A patch of alanines and valines gives a binder little to grip: the side chains are short, and the charged groups nearby need either water or a partner. This was the problem posed by the target, a bacterial CRM domain-containing protein, where a mostly helical site mixed small nonpolar residues with carboxylates and lysines. All structures and binding outcomes described here were computed, and none was measured experimentally.

Target sequence: MLDSKSRSFLTGLASTIPAGIHLGKQGPTEALAVQLATLLERHELVKLKFVDFKDDKKTIAADLSVATASELVRVIGNMAIFYKKNPDPDKRTIRLP

Starting binder sequence: MEEELEEELRREIRRIFAESRRQFREDVAKAARRLAERVRKGEMSPSRALFLAIIMYSVQFLMLRERIMSRLRRLLRRFRRRRRQ

Co-folded model of the target and the binder:
């Protein structure tokens, strides 16, 4: 579970990257969750843009964090930020404070 | 020399499967704990929790397959290069 310092740090990092994945009219499908998990394994920090389902953002983001075994960092506007530390130390790109 | 390479290959294959299975177990355990917590807090019905659990296992199983496939591909590439030397 992420502490407050780590959440703030990751939120700041996420502001400098584009959304890597979009949630559209088909919703939070299994395929979308697999895509998110794959991106997290490569990049550790991923921003998802809600193009649809905007009334359910927090619930959908929480469900996706469970399905992908990742941390939901924050939901801001129409974006959700996810983090998962790579278990291989050599592939880690993010150092938490 | 060739026997030594075969033993190394066998050892590396076992290592890939063991590490991949360990990662799968850890991810599933983390997701399961979070799911149980949401049900305990009343944030989720048991029937919705079952549905999300099925999706979670499906996602984690596909990730396990992808990790094994990717790691084996890289290993075989390395050993093909060595055999030609």
């Amino acid at each position: 579970m992420l502490d407050s310092k780590s959440r703030s740090f990751l939120t700041g990092l996420a502001s400098t990257i584009p959304a890597g994945i979009h949630l559209g009219k088909q919703g939070p499908t299994e395929a979308l969750a697999v895509q998110l998990a794959t991106l997290l394994e490569r990049h550790e920090l991923v921003k998802l843009k809600f193009v649809d389902f905007k009334d359910d953002k927090k619930t959908i983001a929480a469900d996706l964090s469970v399905a992908t075994a990742s941390e939901l960092v924050r939901v801001i506007g129409n974006m959700a930020i996810f983090y998962k530390k790579n278990p291989d130390p050599d592939k880690r790109t993010i150092r938490l404070p | 020399m060739e026997e030594e390479l075969e033993e190394e290959l066998r050892r590396e294959i076992r290592r890939i499967f063991a590490e991949s299975r360990r990662q799968f177990r850890e991810d599933v355990a983390k997701a399961a704990r979070r799911l149980a917590e949401r049900v305990r807090k009343g944030e989720m019905s048991p029937s919705r929790a079952l549905f999300l659990a099925i999706i979670m296992y499906s996602v984690q199983f596909l990730m396990l397959r992808e990790r094994i496939m990717s790691r084996l591909r890289r290993l075989l590439r390395r050993f093909r290069r060595r055999r030609r030397q």

The binder had 85 residues and two helices. The first lay along target Val66 and Ala69 and formed salt bridges with target Asp63, Glu71 and Lys84. The second covered target Ala33, Val34, Ala37 and Ala67. Each round made replacements in the current lead, initially this starting design.

Round 1 tried Ser58Met+Val59Ile+Arg83Leu. Binder Ser58 had hydrogen-bonded to target Glu30, Val59 had rested against target Ala33 and Val34, and Arg83 had no lasting contact. In terms of predicted binding, this was neither a gain nor a loss, and the lead stayed. Met58 lay against target Glu30 and Ile59 also reached target Ala67, so added packing may have offset the lost hydrogen bond.

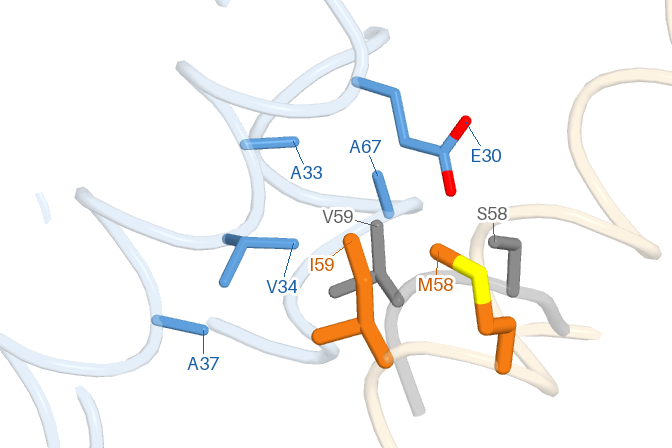
Val59Ile and Ser58Met are shown with target Glu30, Ala33, Val34 and Ala67, with old side chains gray, new ones orange and target residues blue. Dashes in these pictures mark polar contacts in a single prediction; only those that persist from model to model count as bonds in the text.

Round 2 tried Leu52Met+Met56Gln+Val59Ile in the second helix. Leu52 had touched target Asp63 and Val66, Met56 target Ala67, and Val59 target Ala33 and Val34. For this variant, the predicted affinity declined sharply. Met52 and Gln56 kept the old partners, while Ile59 traded target Val34 for Ala67. A polar amide against an alanine methyl group was a plausible cause, though it was not tested alone.

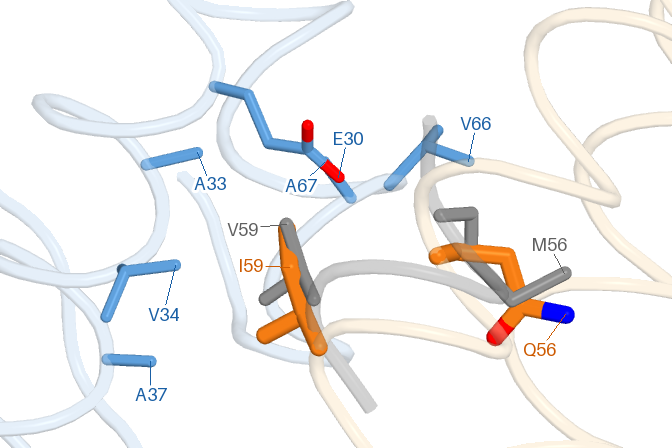
Val59Ile and Met56Gln are shown with target Ala33, Val34, Val66 and Ala67.

Round 3 tried Arg38Gln+Met63Lys+Arg67Lys. The arginines had formed salt bridges with target Asp63 and Glu41, respectively, and Met63 had covered target Ala37, Thr38 and Glu41. With these replacements, the modelled association seemed to deteriorate greatly. The binder could not be placed reliably. A charge replacing the nonpolar Met63 was one suspect among three simultaneous changes.

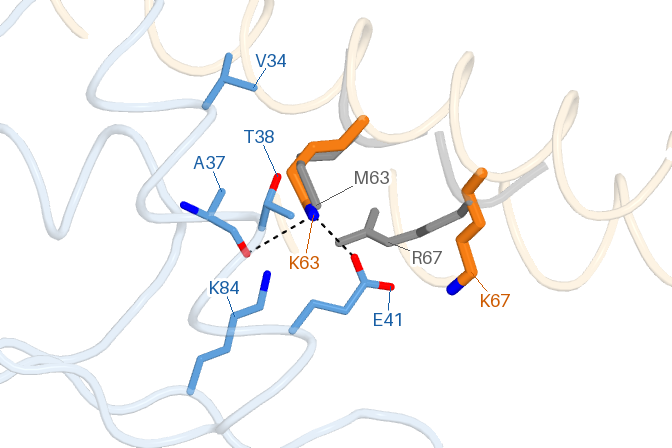
Met63Lys and Arg67Lys are shown with target Ala37, Thr38, Glu41 and Lys84.

Round 4 tried Arg34Ile+Arg48Gln+Met56Leu. Arg34 had hydrogen-bonded to the backbone of target Ser70, Arg48 had paired with target Asp63, and Met56 had touched target Ala67. Predicted binding was preserved, and the lead was unchanged. Ile34 only grazed target Val66 and Gln48 had no steady partner, while Leu56 still met target Ala67. The two polar links were apparently dispensable here, or their loss was compensated.

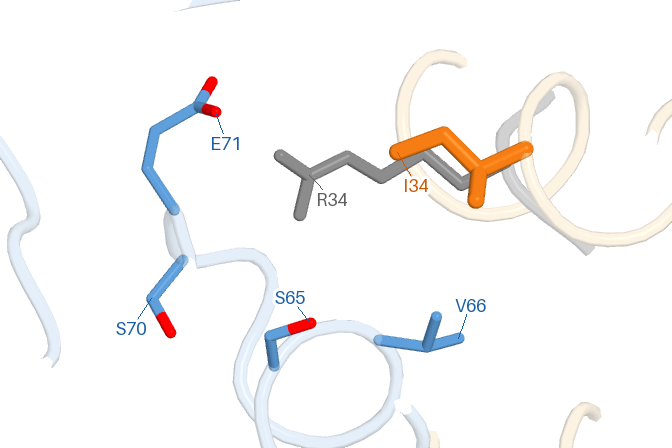
Arg34Ile is shown with target Ser65, Val66, Ser70 and Glu71.

Round 5 tried Met56Trp, at the position facing target Ala67. In terms of predicted binding, this was a large step backward. No dependable arrangement of the complex emerged. The rigid indole ring probably needed more room than the gap between the helices allowed.

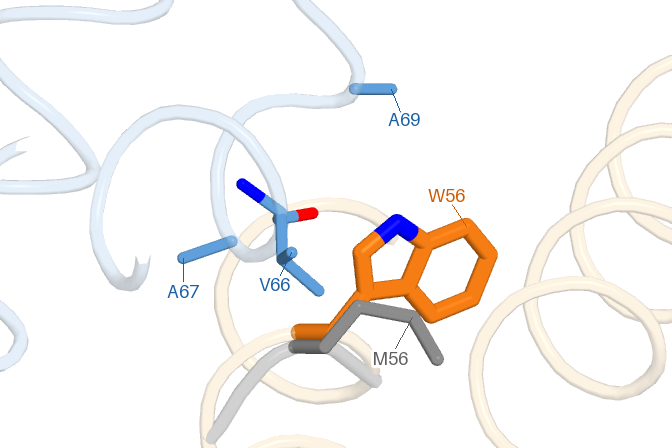
Met56Trp is shown with target Val66, Ala67 and Ala69.

Round 6 tried Met63Lys alone, where methionine had covered target Ala37, Thr38 and Glu41. For this variant, the computed affinity fell steeply. The binder's placement became uncertain. Although lysine might have paired with target Glu41, stripping water from its charge probably cost too much. This replacement alone could have accounted for round 3.

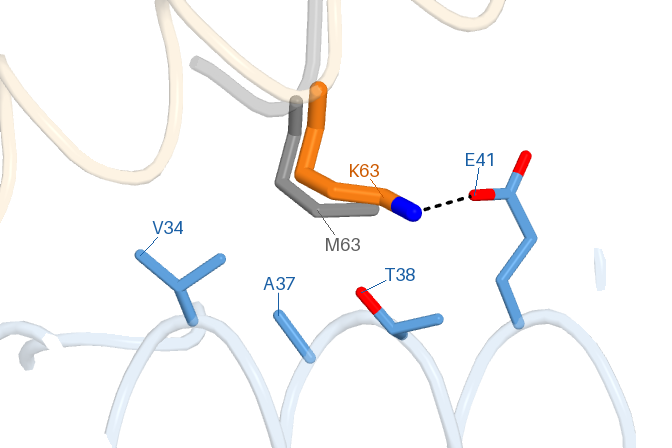
Met63Lys is shown with target Val34, Ala37, Thr38 and Glu41.

Round 7 tried Asp27Tyr+Ala31Val+Val59Asp. Asp27 had touched target Ala69 and paired with target Lys84, Ala31 had met target Val66, and Val59 target Ala33 and Val34. With these replacements, the predicted association seemed to weaken severely. No reliable binding geometry remained. A carboxylate on the nonpolar patch was a likely liability, though the bulkier first-helix residues may have contributed.

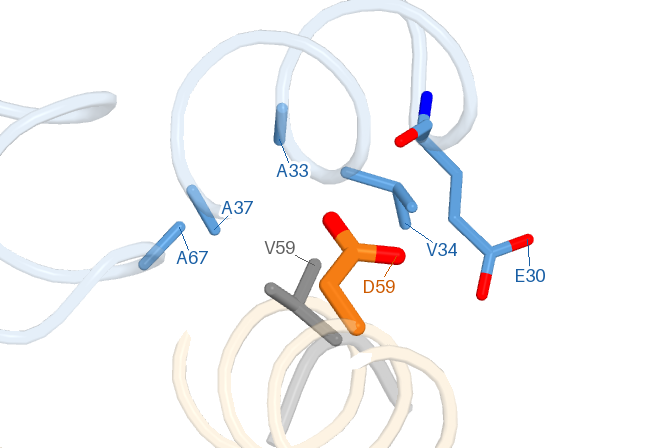
Val59Asp is overlaid on the earlier design's pose, beside target Glu30, Ala33, Val34 and Ala67.

Round 8 tried Met44Pro in the binder's connecting loop, where methionine had just brushed target Asp63. The mutant's modelled binding was preserved, and it was not adopted. Pro44 made no lasting contact, suggesting that this position contributed little and that the loop could accommodate proline.

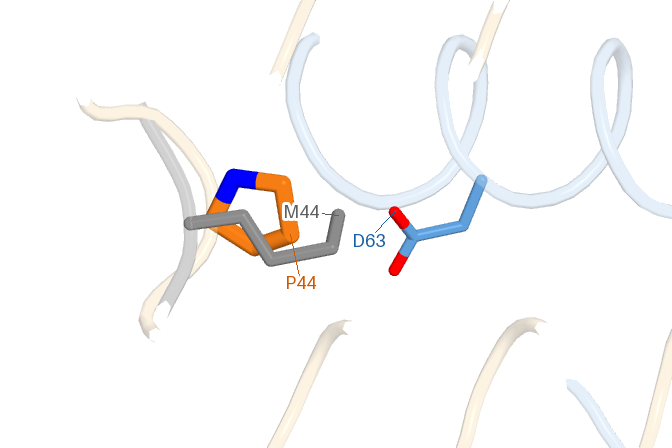
Met44Pro is shown with target Asp63.

Round 9 tried Met56Ala, again opposite target Ala67. In terms of predicted binding, this was an improvement, and it became the current lead. Ala56 kept that contact, binder Leu35 now met target Val66, and binder Lys30 hydrogen-bonded to the backbone of target Ala69. A small nonpolar side chain probably let the helices settle together, consistent with leucine being tolerated and the tryptophan and glutamine variants faring badly.

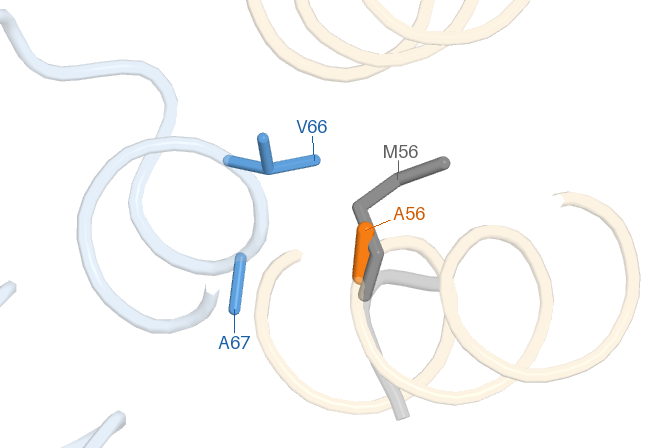
Met56Ala is shown with target Val66 and Ala67.

Round 10 tried Arg34Thr+Leu35Ser+Arg67Asn. In the new lead, Arg34 had hydrogen-bonded to target Ser65 and Ser70, both it and Leu35 had touched target Val66, and Arg67 had paired with target Glu41. For this variant, the predicted affinity declined. Thr34 retained only target Val66, Ser35 scarcely reached it, and Asn67 had no steady partner. Losing hydrogen bonds, packing and a salt bridge together probably explained the decline.

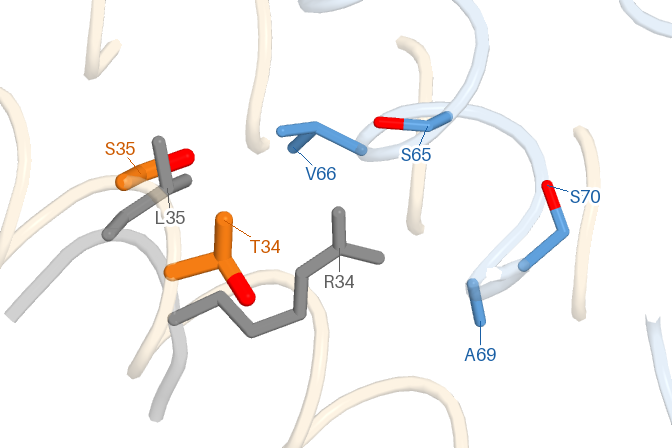
Arg34Thr and Leu35Ser are shown with target Ser65, Val66, Ala69 and Ser70.

Round 11 tried Gln60Asn, where glutamine had hydrogen-bonded to the backbone of target Ala67. With it, the modelled association seemed to hold, and the lead kept glutamine. Asn60 made the same bond, so either amide apparently had enough reach.

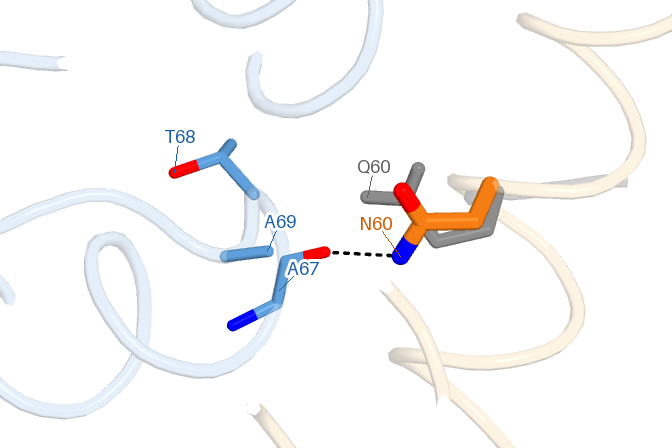
Gln60Asn is shown with target Ala67, Thr68 and Ala69.

Round 12 tried Lys41Ser, at a first-helix position with no stable target contact. Predicted binding was preserved, leaving the lead in place. Serine found no partner either, presumably because it lay outside the interface.

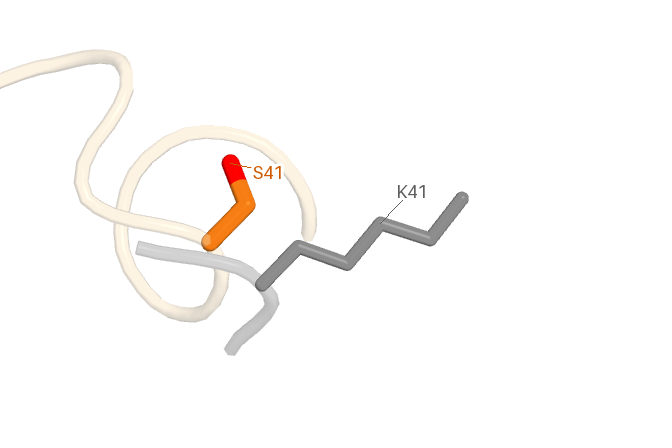
Lys41Ser is shown with no target residue near enough to draw.

Round 13 tried Gln23Ser+Phe51Tyr+Val59Ile. Gln23 had hydrogen-bonded to target Glu41 and touched target Pro87, Phe51 had no steady partner, and Val59 had met target Ala33, Val34 and Ala67. In terms of computed binding, this was an improvement, and all three were carried forward. Ser23 kept only target Pro87, Tyr51 remained free, and Ile59 retained valine's partners. Binder Ile55 reached target Glu30, and binder Gln60 gained hydrogen bonds to target Lys84 and the target Thr68 backbone, while binder Lys30 and Ser58 lost theirs. A subtle reseating may have helped, but no single replacement could be credited.

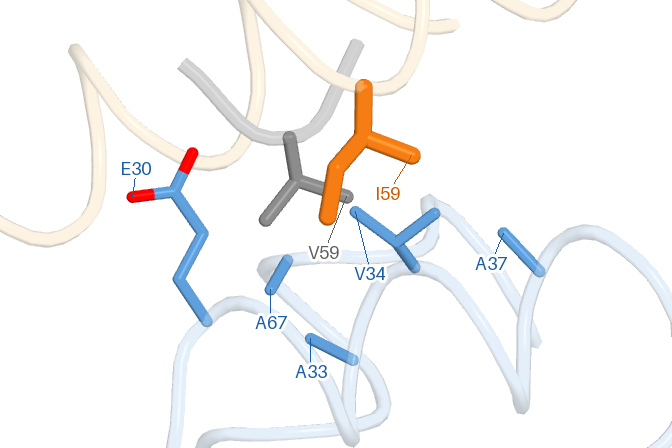
Val59Ile is shown with target Glu30, Ala33, Val34, Ala37 and Ala67.

Round 14 tried Phe79Ile near the end of the second helix, where phenylalanine had no persistent target contact. For this variant, the expected affinity held steady, and the lead stayed. Isoleucine likewise made none, probably being too distant to matter.

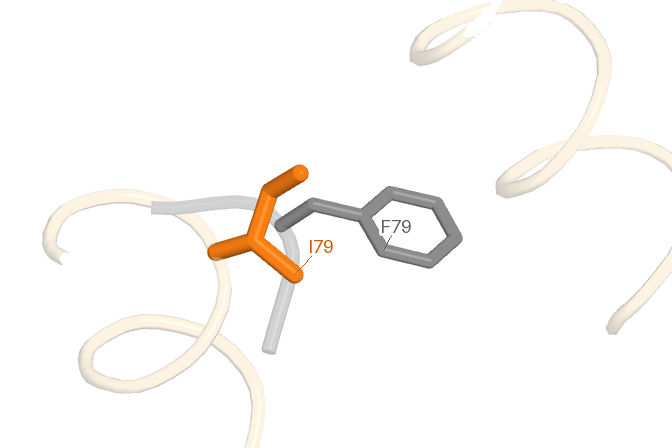
Phe79Ile is shown with no target residue within drawing range.

Round 15 tried Glu4Gly+Asp27Gln+Arg38Met. Glu4 had no steady partner, Asp27 had touched target Ala69 and paired with target Lys84, and Arg38 had paired with target Asp63. With these replacements, the predicted association seemed to deteriorate. Gln27 hydrogen-bonded to target Lys84, Met38 only skimmed target Ala62 and Val66, and binder Arg34 lost its bond to the target Ser65 backbone. Removing two salt bridges was a plausible cause, although Gly4, still out of contact, might also have loosened the helix.

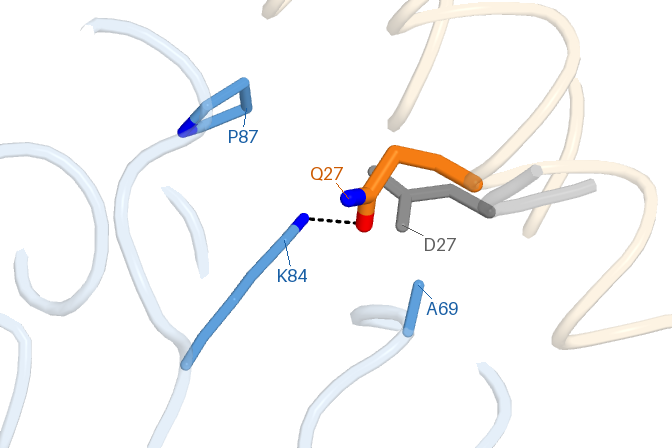
Asp27Gln is shown with target Ala69, Lys84 and Pro87.

Round 16 tried Lys30Arg, where lysine had formed a salt bridge with target Glu71. The mutant's computed binding was preserved, and lysine was retained. Arg30 instead hydrogen-bonded to the backbone of target Ala69, apparently an even exchange.

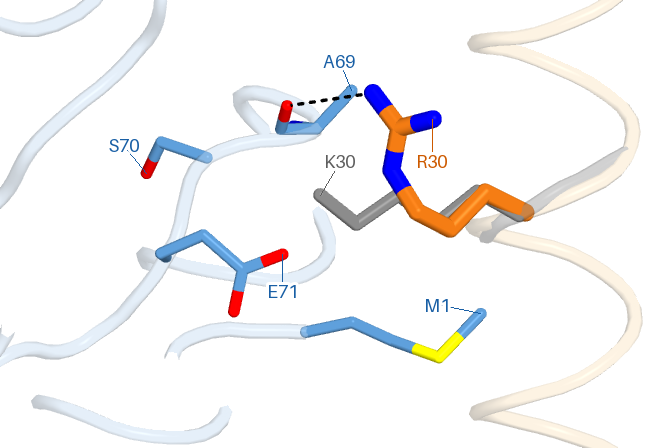
Lys30Arg is shown with target Ala69, Ser70 and Glu71.

Round 17 tried Lys30Asp, reversing the charge that had paired with target Glu71. In terms of predicted binding, this was neither a gain nor a loss, so the lead stood. Asp30 had no lasting contact, which suggested that the salt bridge had been worth little, as is common for ion pairs exposed to water.

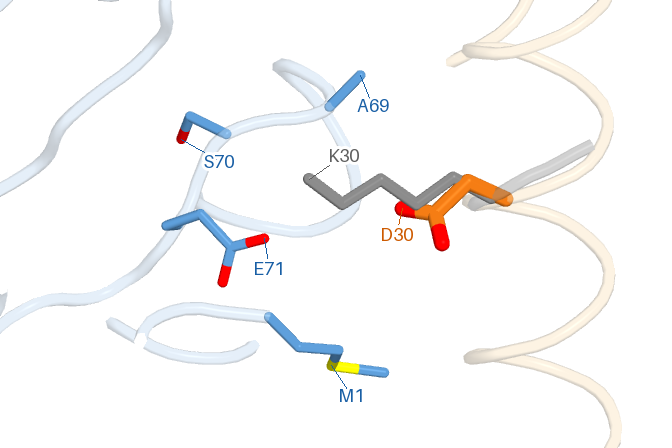
Lys30Asp is shown with target Ala69, Ser70 and Glu71.

Round 18 tried Arg38Gln alone, where arginine had paired with target Asp63. For this variant, the modelled affinity held steady, and the lead kept arginine. Gln38 merely brushed target Val66. The bridge seemed expendable, perhaps because binder Arg48 also paired with target Asp63. That shifted suspicion in round 15 toward the other replacements or their combination.

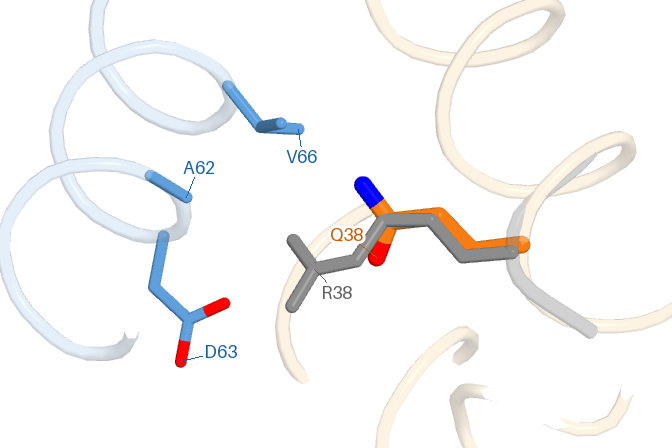
Arg38Gln is shown with target Ala62, Asp63 and Val66.

Round 19 tried Ser23Ala+Ala31Trp+Arg71Lys. Ser23 had touched target Pro87, Ala31 had grazed target Val66, and Arg71 had rested against target Asp88. Predicted binding was diminished. Ala23 kept its contact, Trp31 pressed against target Val66, and Lys71 hardly reached target Asp88. Binder Arg34 and Gln60 lost their bonds to the backbone of target Ser65 and Thr68, respectively. Tryptophan may have wedged the surfaces apart, though its effect was not isolated.

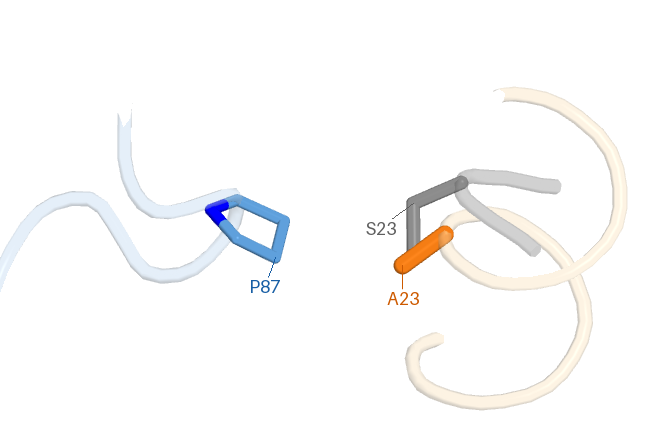
Ser23Ala is shown with target Pro87.

The best design overall was the lead from round 13, carrying Gln23Ser+Phe51Tyr+Met56Ala+Val59Ile. It was predicted to bind better than the start, with a confidently modelled interface.

Final binder sequence: MEEELEEELRREIRRIFAESRRSFREDVAKAARRLAERVRKGEMSPSRALYLAIIAYSIQFLMLRERIMSRLRRLLRRFRRRRRQ

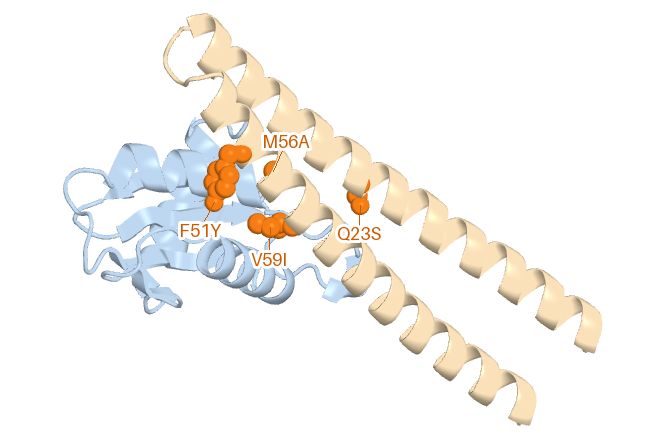
The whole final complex is shown with the target pale blue, the binder pale orange and side chains that differ from the start as orange spheres.

The predictions favored a close-fitting nonpolar centre on the binder's second helix: alanine at 56 against target Ala67, isoleucine or valine at 59 over target Ala33, Val34 and Ala67, and methionine at 63 against target Ala37. Binder Leu35 and Leu62 extended this surface to target Val66 and Val34, respectively.

Around that centre, the favored design used an amide at 60 and Arg34 to hydrogen-bond to the target backbone, while binder Asp27 and Arg67 paired with target Lys84 and Glu41. Evidence for binder positions 27, 34, 35 and 67 came only from combined replacements, and Arg34 was once lost without apparent cost. The salt bridges from binder positions 30 and 38 could each be spared. The predictions most clearly disfavored a bulky ring at 56 and lysine at 63. Less directly, they argued against a polar residue at 56, an acid at 59, a large residue at 31, and giving up several surrounding contacts without compensation.